Researcher: The target is an ArsR family transcriptional regulator from Alphaproteobacteria, possibly just one domain of it, and the binder is a minibinder. Structures and outcomes here are all computed by a model; nobody has measured binding.

Target sequence: MTEGFRDFTAESRRVFILRLLVEDGGSLNESVIFRGSEHGFSKRTTRDEIRADLDLLRERGCVTEEWFKGKLRVVSITDRGTDAAQGKIFVAGVEQSRWEDR

Starting binder, the first parent: EEEEEEEEEEEEESSIRFLRFLFRFQRFYFRKTLRYLKRALRNGNFGGLTLDTVERLFETYKELREIRGDEIPEDEFRELFRVLDEIKERLEQ

The two are predicted to dock like this:
Amino acid sequence: MTEGFRDFTAESRRVFILRLLVEDGGSLNESVIFRGSEHGFSKRTTRDEIRADLDLLRERGCVTEEWFKGKLRVVSITDRGTDAAQGKIFVAGVEQSRWEDR
Amino acid sequence: EEEEEEEEEEEEESSIRFLRFLFRFQRFYFRKTLRYLKRALRNGNFGGLTLDTVERLFETYKELREIRGDEIPEDEFRELFRVLDEIKERLEQ
């Protein structure tokens, strides 16, 4: 069922999302995450991919979410998600690599 | 007036930090991709690497070279394109 390169790409995109959240103060709405991924990860990124990534990251405990009026998802990184973004822990479905200090 | 100048400087500094974040991630991801593709070629494991995907990777990394060529050594771009060519040949067999 895995397609090796697709898994590699999705795992890289998910660590990008976590690192973007850390860089931008820990909380972003879904549209900003999508635009940031499109701009900073790949112009071919789709909203469906981002939605699936956010669902997976929530399921893995890396983010929480809040819905305003059932339409706007606001995503917040957790301590576990921050550790994953930095490569300190392994989370299934997320690329594990050390994040260089800035 | 002074507050406005400080806010503009802080926004400019934040934009520069964000661009550095993007550059560092793009370089990191490029190198991870190159390592992945080399391993795929060695092992003959091309799952998820169709001819269409390889063509899109060529386009992606030609564009990256245009905008980030100063951040990634030219030899690394040449190596990535060589590896993509080899994968393409293997997929066409």
């Amino acid at each position: 069922m895995t397609e090796g390169f697709r898994d590699f790409t999705a795992e890289s995109r998910r660590v990008f999302i976590l690192r973007l959240l850390v860089e931008d103060g820990g909380s972003l709405n879904e549209s900003v995450i999508f635009r940031g991924s499109e701009h900073g990860f790949s112009k071919r990124t789709t909203r469906d991919e981002i939605r699936a990534d956010l669902d997976l990251l929530r399921e893995r405990g890396c983010v929480t979410e809040e819905w305003f009026k059932g339409k706007l998802r606001v995503v917040s990184i957790t301590d576990r998600g921050t550790d994953a973004a930095q490569g300190k822990i392994f989370v299934a479905g997320v690329e594990q690599s050390r994040w260089e200090d800035r | 007036e002074e507050e406005e100048e400080e806010e503009e400087e802080e926004e400019e500094e934040s934009s520069i930090r964000f661009l550095r974040f993007l550059f560092r991630f793009q370089r990191f991801y490029f190198r991870k991709t190159l390592r992945y593709l080399k391993r795929a070629l060695r092992n003959g494991n091309f799952g998820g690497l169709t001819l269409d995907t390889v063509e899109r990777l060529f386009e992606t990394y030609k564009e990256l070279r245009e905008i980030r060529g100063d951040e990634i050594p030219e030899d690394e771009f040449r190596e990535l394109f060589r590896v993509l060519d080899e994968i393409k040949e293997r997929l066409e067999q």

The first mutant carries four binder swaps: L to T at position 22, Y to W at position 29 and K to H at position 32, all in helix 2, plus G to W at position 48 in a loop. How does it compare with the parent?

Modeller: It is far inferior by the score, so the parent stays. In the parent, L22 packs against target F16, Y29 against target F8, S12 and F41, and K32 pairs its charge with target E95. The mutant's pose is too uncertain to read new contacts. Threonine is smaller and more polar than leucine, which may suit F16 poorly, but no single swap can be blamed.

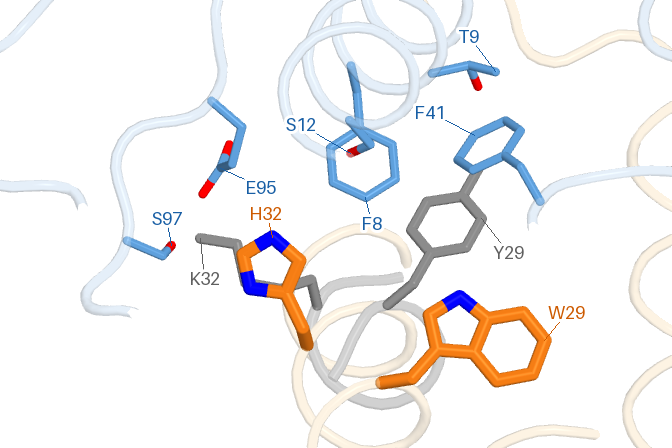
Y to W at position 29 and K to H at position 32, laid onto the earlier design's pose, with the old side chains gray, the new ones orange and target residues F8, T9, S12, F41, E95 and S97 blue. Dashes in these pictures mark polar contacts in a single prediction; only those that persist from model to model count as bonds in the text.

Researcher: Now a single swap in helix 2, F to T at position 18. What does it do?

Modeller: It is predicted to be helpful, and this mutant becomes the parent. F18 packed on target L20; T18 instead hydrogen-bonds to target D24. Nearby, binder R24, F25 and F28 all pick up contact with target W99. A smaller side chain probably fits better here, and with only one swap made, the credit is its own.

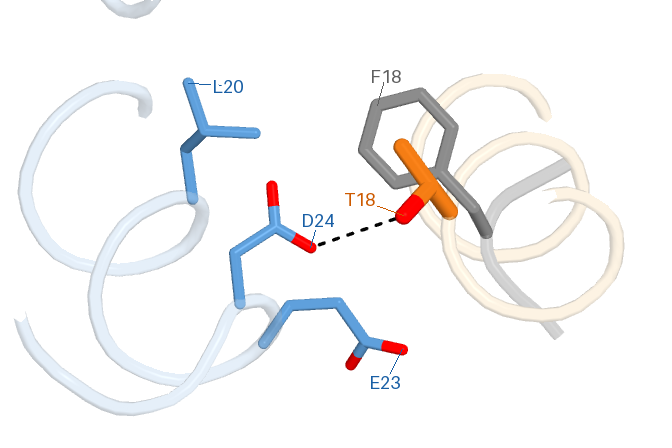
F to T at position 18, shown with target residues L20, E23 and D24.

Researcher: The next mutant combines Y to F at position 29 and K to R at position 32, both in helix 2, with T to E at position 60 in helix 3. Stronger or weaker?

Modeller: It is expected to be a much weaker binder, and the parent is kept. The contacts don't show why. F29 still touches target F8, S12 and F41, R32 keeps the salt bridge with target E95, and E60 even gains a hydrogen bond to target S42. The only listed loss is binder T33's packing on target F8, which seems small beside such a drop.

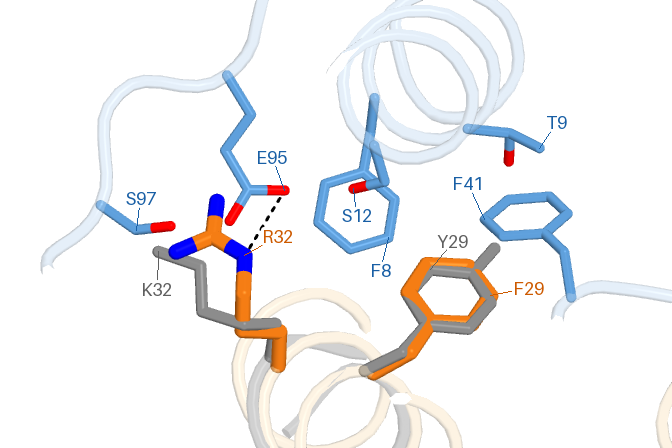
Y to F at position 29 and K to R at position 32, shown with target residues F8, T9, S12, F41, E95 and S97.

Researcher: What about K to R at position 32 alone?

Modeller: Harmless, by prediction: it scores level with the parent, which stays in place. Lysine and arginine both pack on target F8 and form a salt bridge with target E95; arginine also packs on E95. Keeping the positive charge is probably what matters. So this swap by itself doesn't account for the previous mutant's fall.

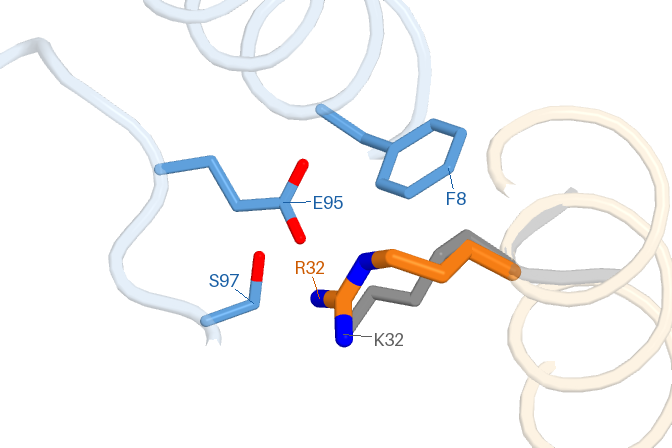
K to R at position 32, shown with target residues F8, E95 and S97.

Researcher: The same K to R at position 32 returns, joined by two loop swaps, S to F at position 14 and G to E at position 47. How does the trio do?

Modeller: The trio is superior by the score, and all three swaps pass into the new parent. S14 had no steady contact, whereas F14 packs on target V32, R35 and G36. E47 keeps the backbone hydrogen bond to target F5 and adds packing on target E3 and G4. Some contacts go, including binder E63's salt bridge with target K43. The added hydrophobic surface of F14 may help, but positions 14 and 47 were not tested apart.

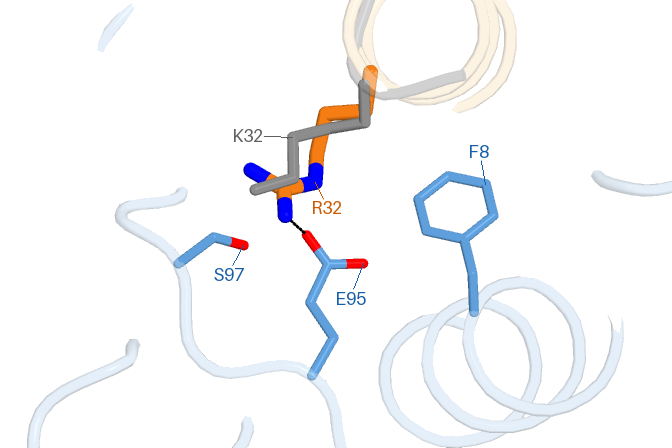
K to R at position 32, shown with target residues F8, E95 and S97.

Researcher: Four swaps in helix 2 follow: F to M at position 21, R to Q at position 24, F to H at position 25 and R to W at position 32. What is the prediction?

Modeller: Strongly harmful, so the parent holds. There, F21 packs on target F16, R19, L20, E23 and W99, while F25 covers target V15, F16, R19, F41 and W99. R24 also leans on W99, and R32 is paired with target E95. The mutant has no reliable pose to compare. Histidine is more polar than phenylalanine, perhaps a poor match for V15, F16 and F41, though the four swaps can't be separated.

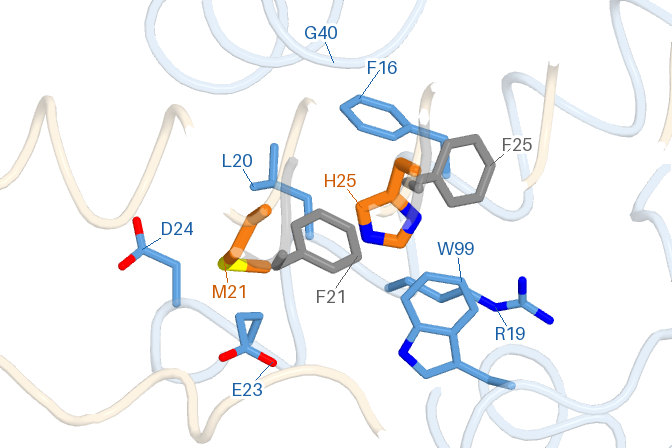
F to M at position 21 and F to H at position 25, laid onto the earlier design's pose, with target residues F16, R19, L20, E23, D24, G40 and W99.

Researcher: Another mutant has E to T at position 5 in helix 1, E to R at position 12 in a loop, and T to V at position 18 and F to W at position 25 in helix 2. Does it beat the parent?

Modeller: No, but it doesn't lose either: the set is predicted to be harmless, and the parent is retained. W25 keeps every target contact of F25, adds S12 and G40, and hydrogen-bonds to the G40 backbone. V18 gives up the hydrogen bond to target D24 but packs on it. R12 trades contact with target V32 for a backbone hydrogen bond to target R35, and position 5 touches nothing. Tryptophan, also a large aromatic, seems tolerated at position 25, though opposing effects could be cancelling.

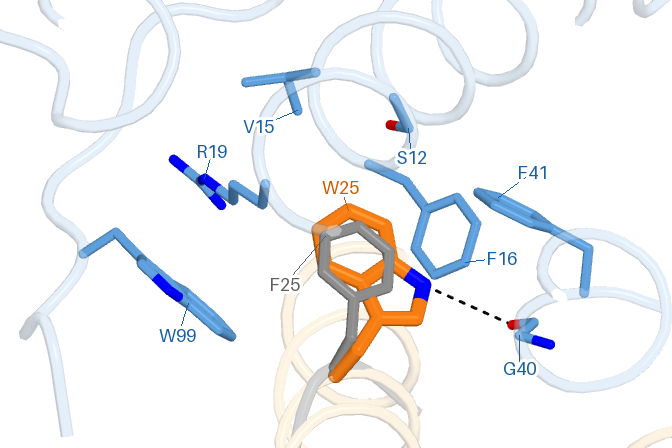
F to W at position 25, shown with target residues S12, V15, F16, R19, G40, F41 and W99.

Researcher: Next come F to L at position 21 and R to E at position 32 in helix 2, with G to R at position 48 and L to A at position 49 in a loop. Better or worse?

Modeller: Far inferior by the score; the parent remains. F21 makes its broad contact with target F16, R19, L20, E23 and W99, R32 pairs with target E95, and L49 packs on target F5. The mutant's pose can't be trusted, so its own contacts are unknown. Glutamate at position 32 would put a negative charge where the partner is also negative, a likely problem among four untested apart.

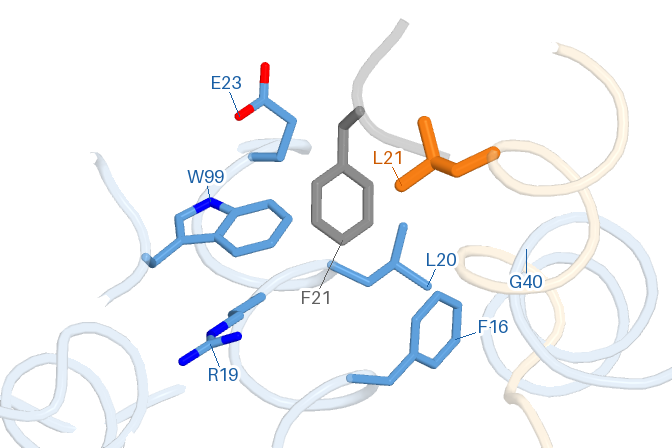
F to L at position 21, laid onto the earlier design's pose, with target residues F16, R19, L20, E23, G40 and W99.

Researcher: This mutant changes E to S at position 12 in a loop, and L to N at position 57 and E to P at position 59 in helix 3. What happens?

Modeller: It is expected to be a weaker binder, and the parent is unchanged. S12 loses contact with target V32, N57 hardly meets target F5, where L57 had packed, and P59 drops the salt bridge with target R44. Binder E13 gains a salt bridge with target R35, evidently not enough to compensate. Proline carries no charge to pair with R44, which may be part of the cost.

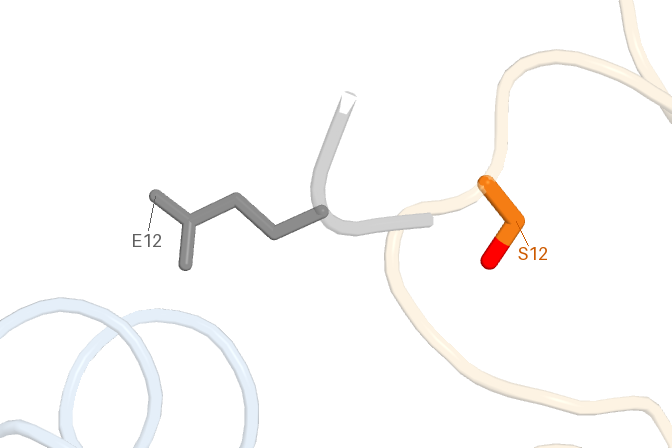
E to S at position 12, with the old binder laid onto the new pose and no target residue close enough to be drawn.

Researcher: Now R to I at position 17, F to W at position 21 and L to A at position 22, all in helix 2, with R to K at position 56 in helix 3. How does that fare?

Modeller: Predicted to be very harmful, so the parent carries on. R17 had a salt bridge with target E23 and a hydrogen bond to its backbone; I17 only packs on target D24. A22 loses target F16 and G36. W21, by contrast, keeps all of F21's contacts, and position 56 has only a marginal contact either way. Isoleucine's lack of charge is a plausible contributor, but the swaps came together.

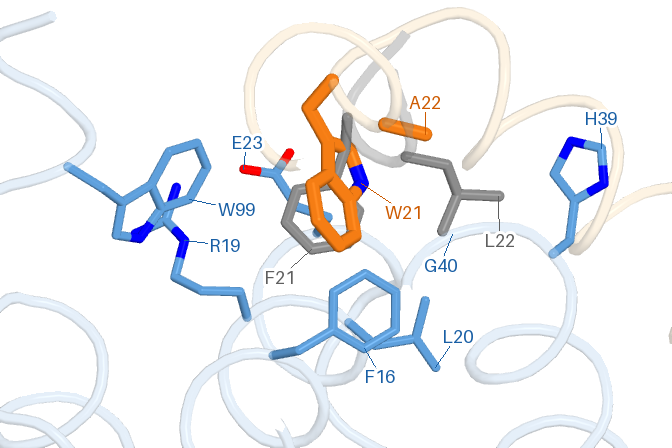
F to W at position 21 and L to A at position 22, shown with target residues F16, R19, L20, E23, H39, G40 and W99.

Researcher: The next four are spread out: E to D at position 7 in helix 1, F to R at position 28 in helix 2, G to D at position 48 in a loop and L to M at position 80 in helix 4. What is the outcome?

Modeller: This mutant is superior by the score and becomes the parent with all four swaps. D48 now packs on target F5 and R6 and hydrogen-bonds to the R6 backbone, where G48 made only slight contact. Binder R24 also gains a salt bridge with target D101. R28 looks less favourable, losing target W99 and sitting near the like-charged R19. Positions 7 and 80 have no steady contact before or after. An acidic residue beside basic R6 may explain some of the gain, but that is not isolated.

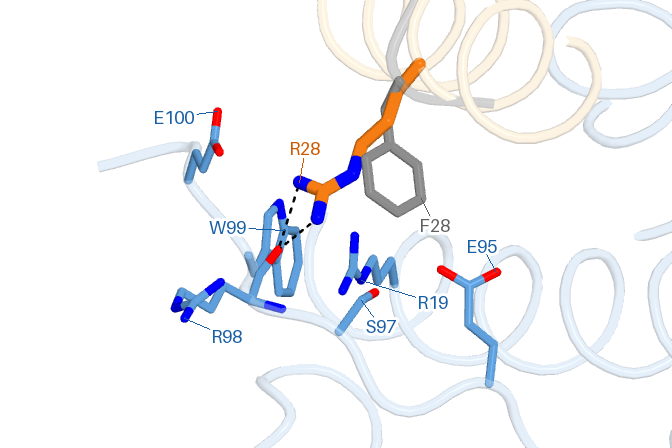
F to R at position 28, shown with target residues R19, E95, S97, R98, W99 and E100.

Researcher: What of F to Y at position 25 and L to N at position 37 in helix 2, D to E at position 48 in a loop, and E to Q at position 59 in helix 3?

Modeller: A much weaker binder is expected, and the parent stands. F25 packs on target V15, F16, R19 and F41, L37 on target F5, D48 on F5 and R6, and E59 has its salt bridge with target R44. No dependable pose shows what replaces them. Asparagine is polar where L37 offers a hydrophobic side chain to F5, one possible cause among several.

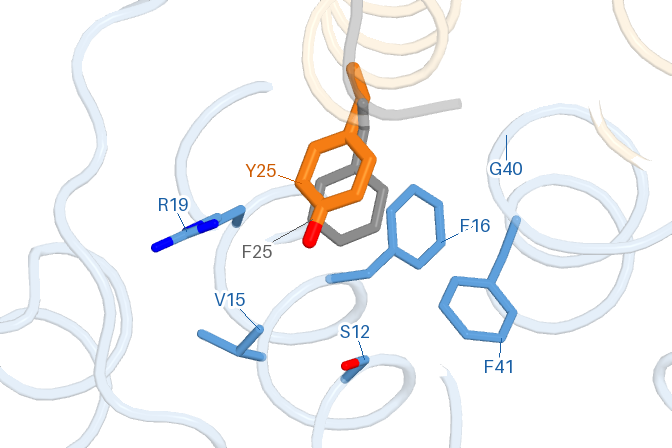
F to Y at position 25, shown with target residues S12, V15, F16, R19, G40 and F41.

Researcher: Then Q to V at position 26, R to E at position 28 and L to I at position 37 in helix 2, with E to P at position 59 in helix 3?

Modeller: The set is far inferior by the score; the parent is kept. Q26's hydrogen bonds to the backbones of target H39 and G40 vanish, leaving V26 only packing on G40. E28 lies near the like-charged target E100, I37 has no steady hold on target F5, and P59 loses the salt bridge with target R44. D48 also lets go of target R6. Valine's side chain can't hydrogen-bond, which probably hurts, but the damage is shared.

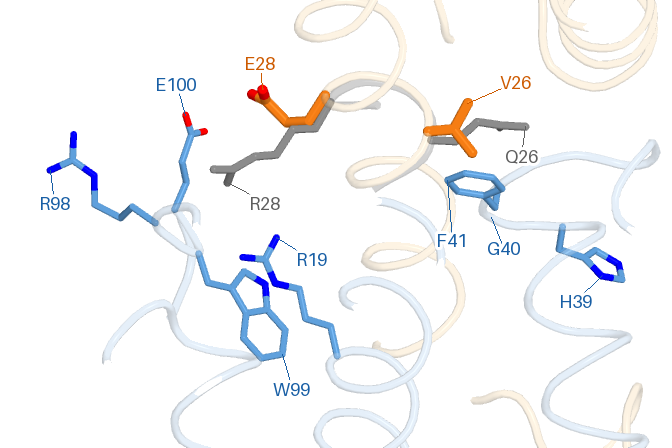
Q to V at position 26 and R to E at position 28, shown with target residues R19, H39, G40, F41, R98, W99 and E100.

Researcher: Consider E to F at position 5 and E to R at position 8 in helix 1, F to L at position 21 in helix 2 and I to V at position 67 in helix 3.

Modeller: Together they are predicted to be strongly harmful, and the parent survives. L21 still packs on target R19, L20 and E23 but loses F16 and W99, and binder R24 loses its salt bridge with target D101. F5 gains packing on target L72; positions 8 and 67 contribute little in either version. Leucine lacks the aromatic ring that F21 offers those two aromatic residues, a likely but unisolated factor.

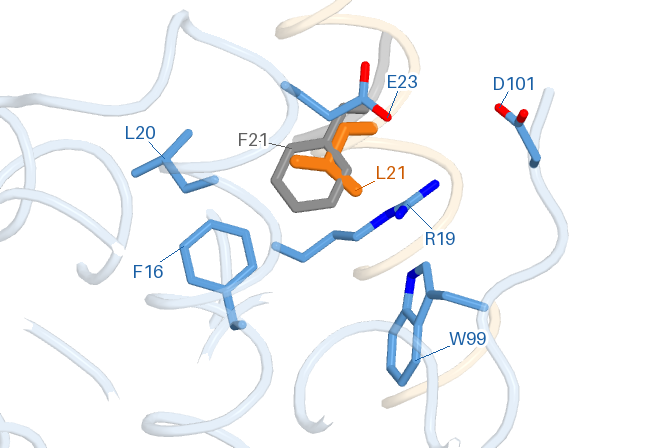
F to L at position 21, shown with target residues F16, R19, L20, E23, W99 and D101.

Researcher: And E to Q at position 9 in helix 1, alone?

Modeller: Harmless: the prediction is about even, and the parent isn't replaced. Neither E9 nor Q9 has a steady target contact, so removing this charge probably matters little to the interface.

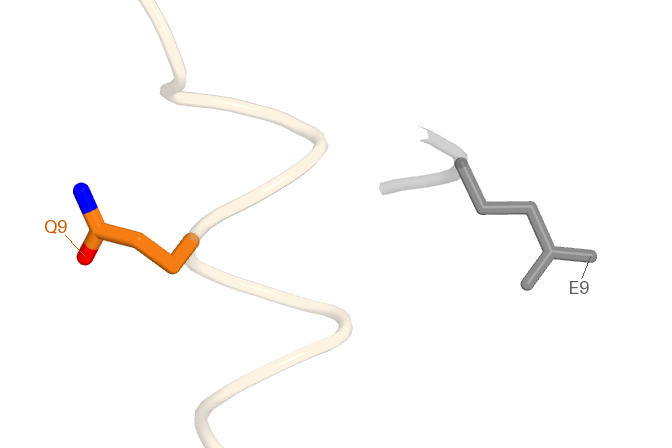
E to Q at position 9, with the old binder laid onto the new pose and no target residue close enough to be drawn.

Researcher: One more combination: E to V at position 3, E to Q at position 4 and E to D at position 5, near the start of the chain, with F to M at position 21 in helix 2.

Modeller: It is inferior by the score, so the parent remains. Positions 3, 4 and 5 touch nothing before or after. M21 keeps target R19, L20, E23 and W99 but loses F16, and binder Q26 loses its backbone hydrogen bond with target G40. Methionine has no aromatic ring to set against F16, which makes position 21 the likeliest source of the loss, though not a proven one.

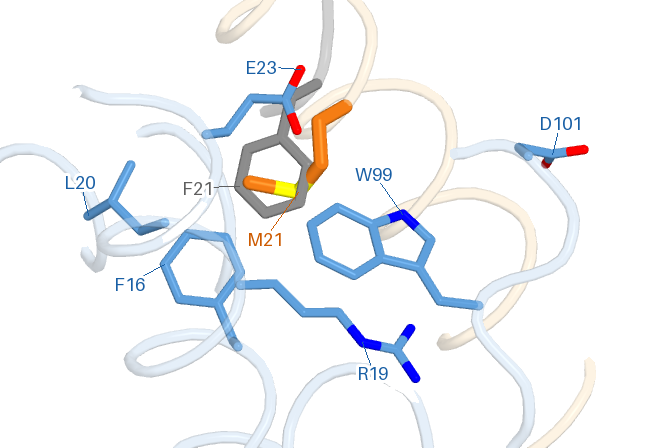
F to M at position 21, shown with target residues F16, R19, L20, E23, W99 and D101.

Researcher: Which design stands at the end?

Modeller: The parent that gained D7, R28, D48 and M80, which also carries T18, F14, R32 and E47. It is predicted to be a far stronger binder than the starting design.

Final binder: EEEEEEDEEEEEEFSIRTLRFLFRFQRRYFRRTLRYLKRALRNGNFEDLTLDTVERLFETYKELREIRGDEIPEDEFREMFRVLDEIKERLEQ

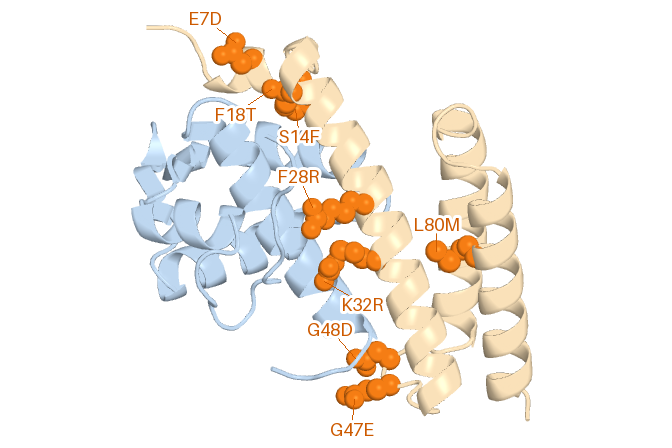
The whole final complex, with the target pale blue, the binder pale orange and the side chains that differ from the start as orange spheres.

Researcher: So what does this target want from a binder?

Modeller: The predictions favor a helix 2 with an aromatic, hydrophobic face. F21 meets target F16, L20 and W99, and every mutant replacing it with M, L or W scores worse, always alongside other swaps. At position 25, F works and W seems tolerated, while the sets containing H or Y do badly. L22 and L37 are best left as leucine, facing target F16 and F5.

Around that face, charge should complement the target. Position 32 wants K or R for target E95; this is the one charge swap there tested alone, and the sets with H, W or E all fail. R17 suits target E23, and E59 suits target R44. Q26 is worth keeping for its hydrogen bonds to target H39 and G40.

Small T18 is the clearest single improvement. F14, E47 and D48 come from helpful sets, so their individual shares are unknown, and R28's value is doubtful on contacts alone. The things to avoid are polar swaps on the hydrophobic face, lost or reversed charges at the salt bridges, and effort spent on positions such as 9 that never reach the target.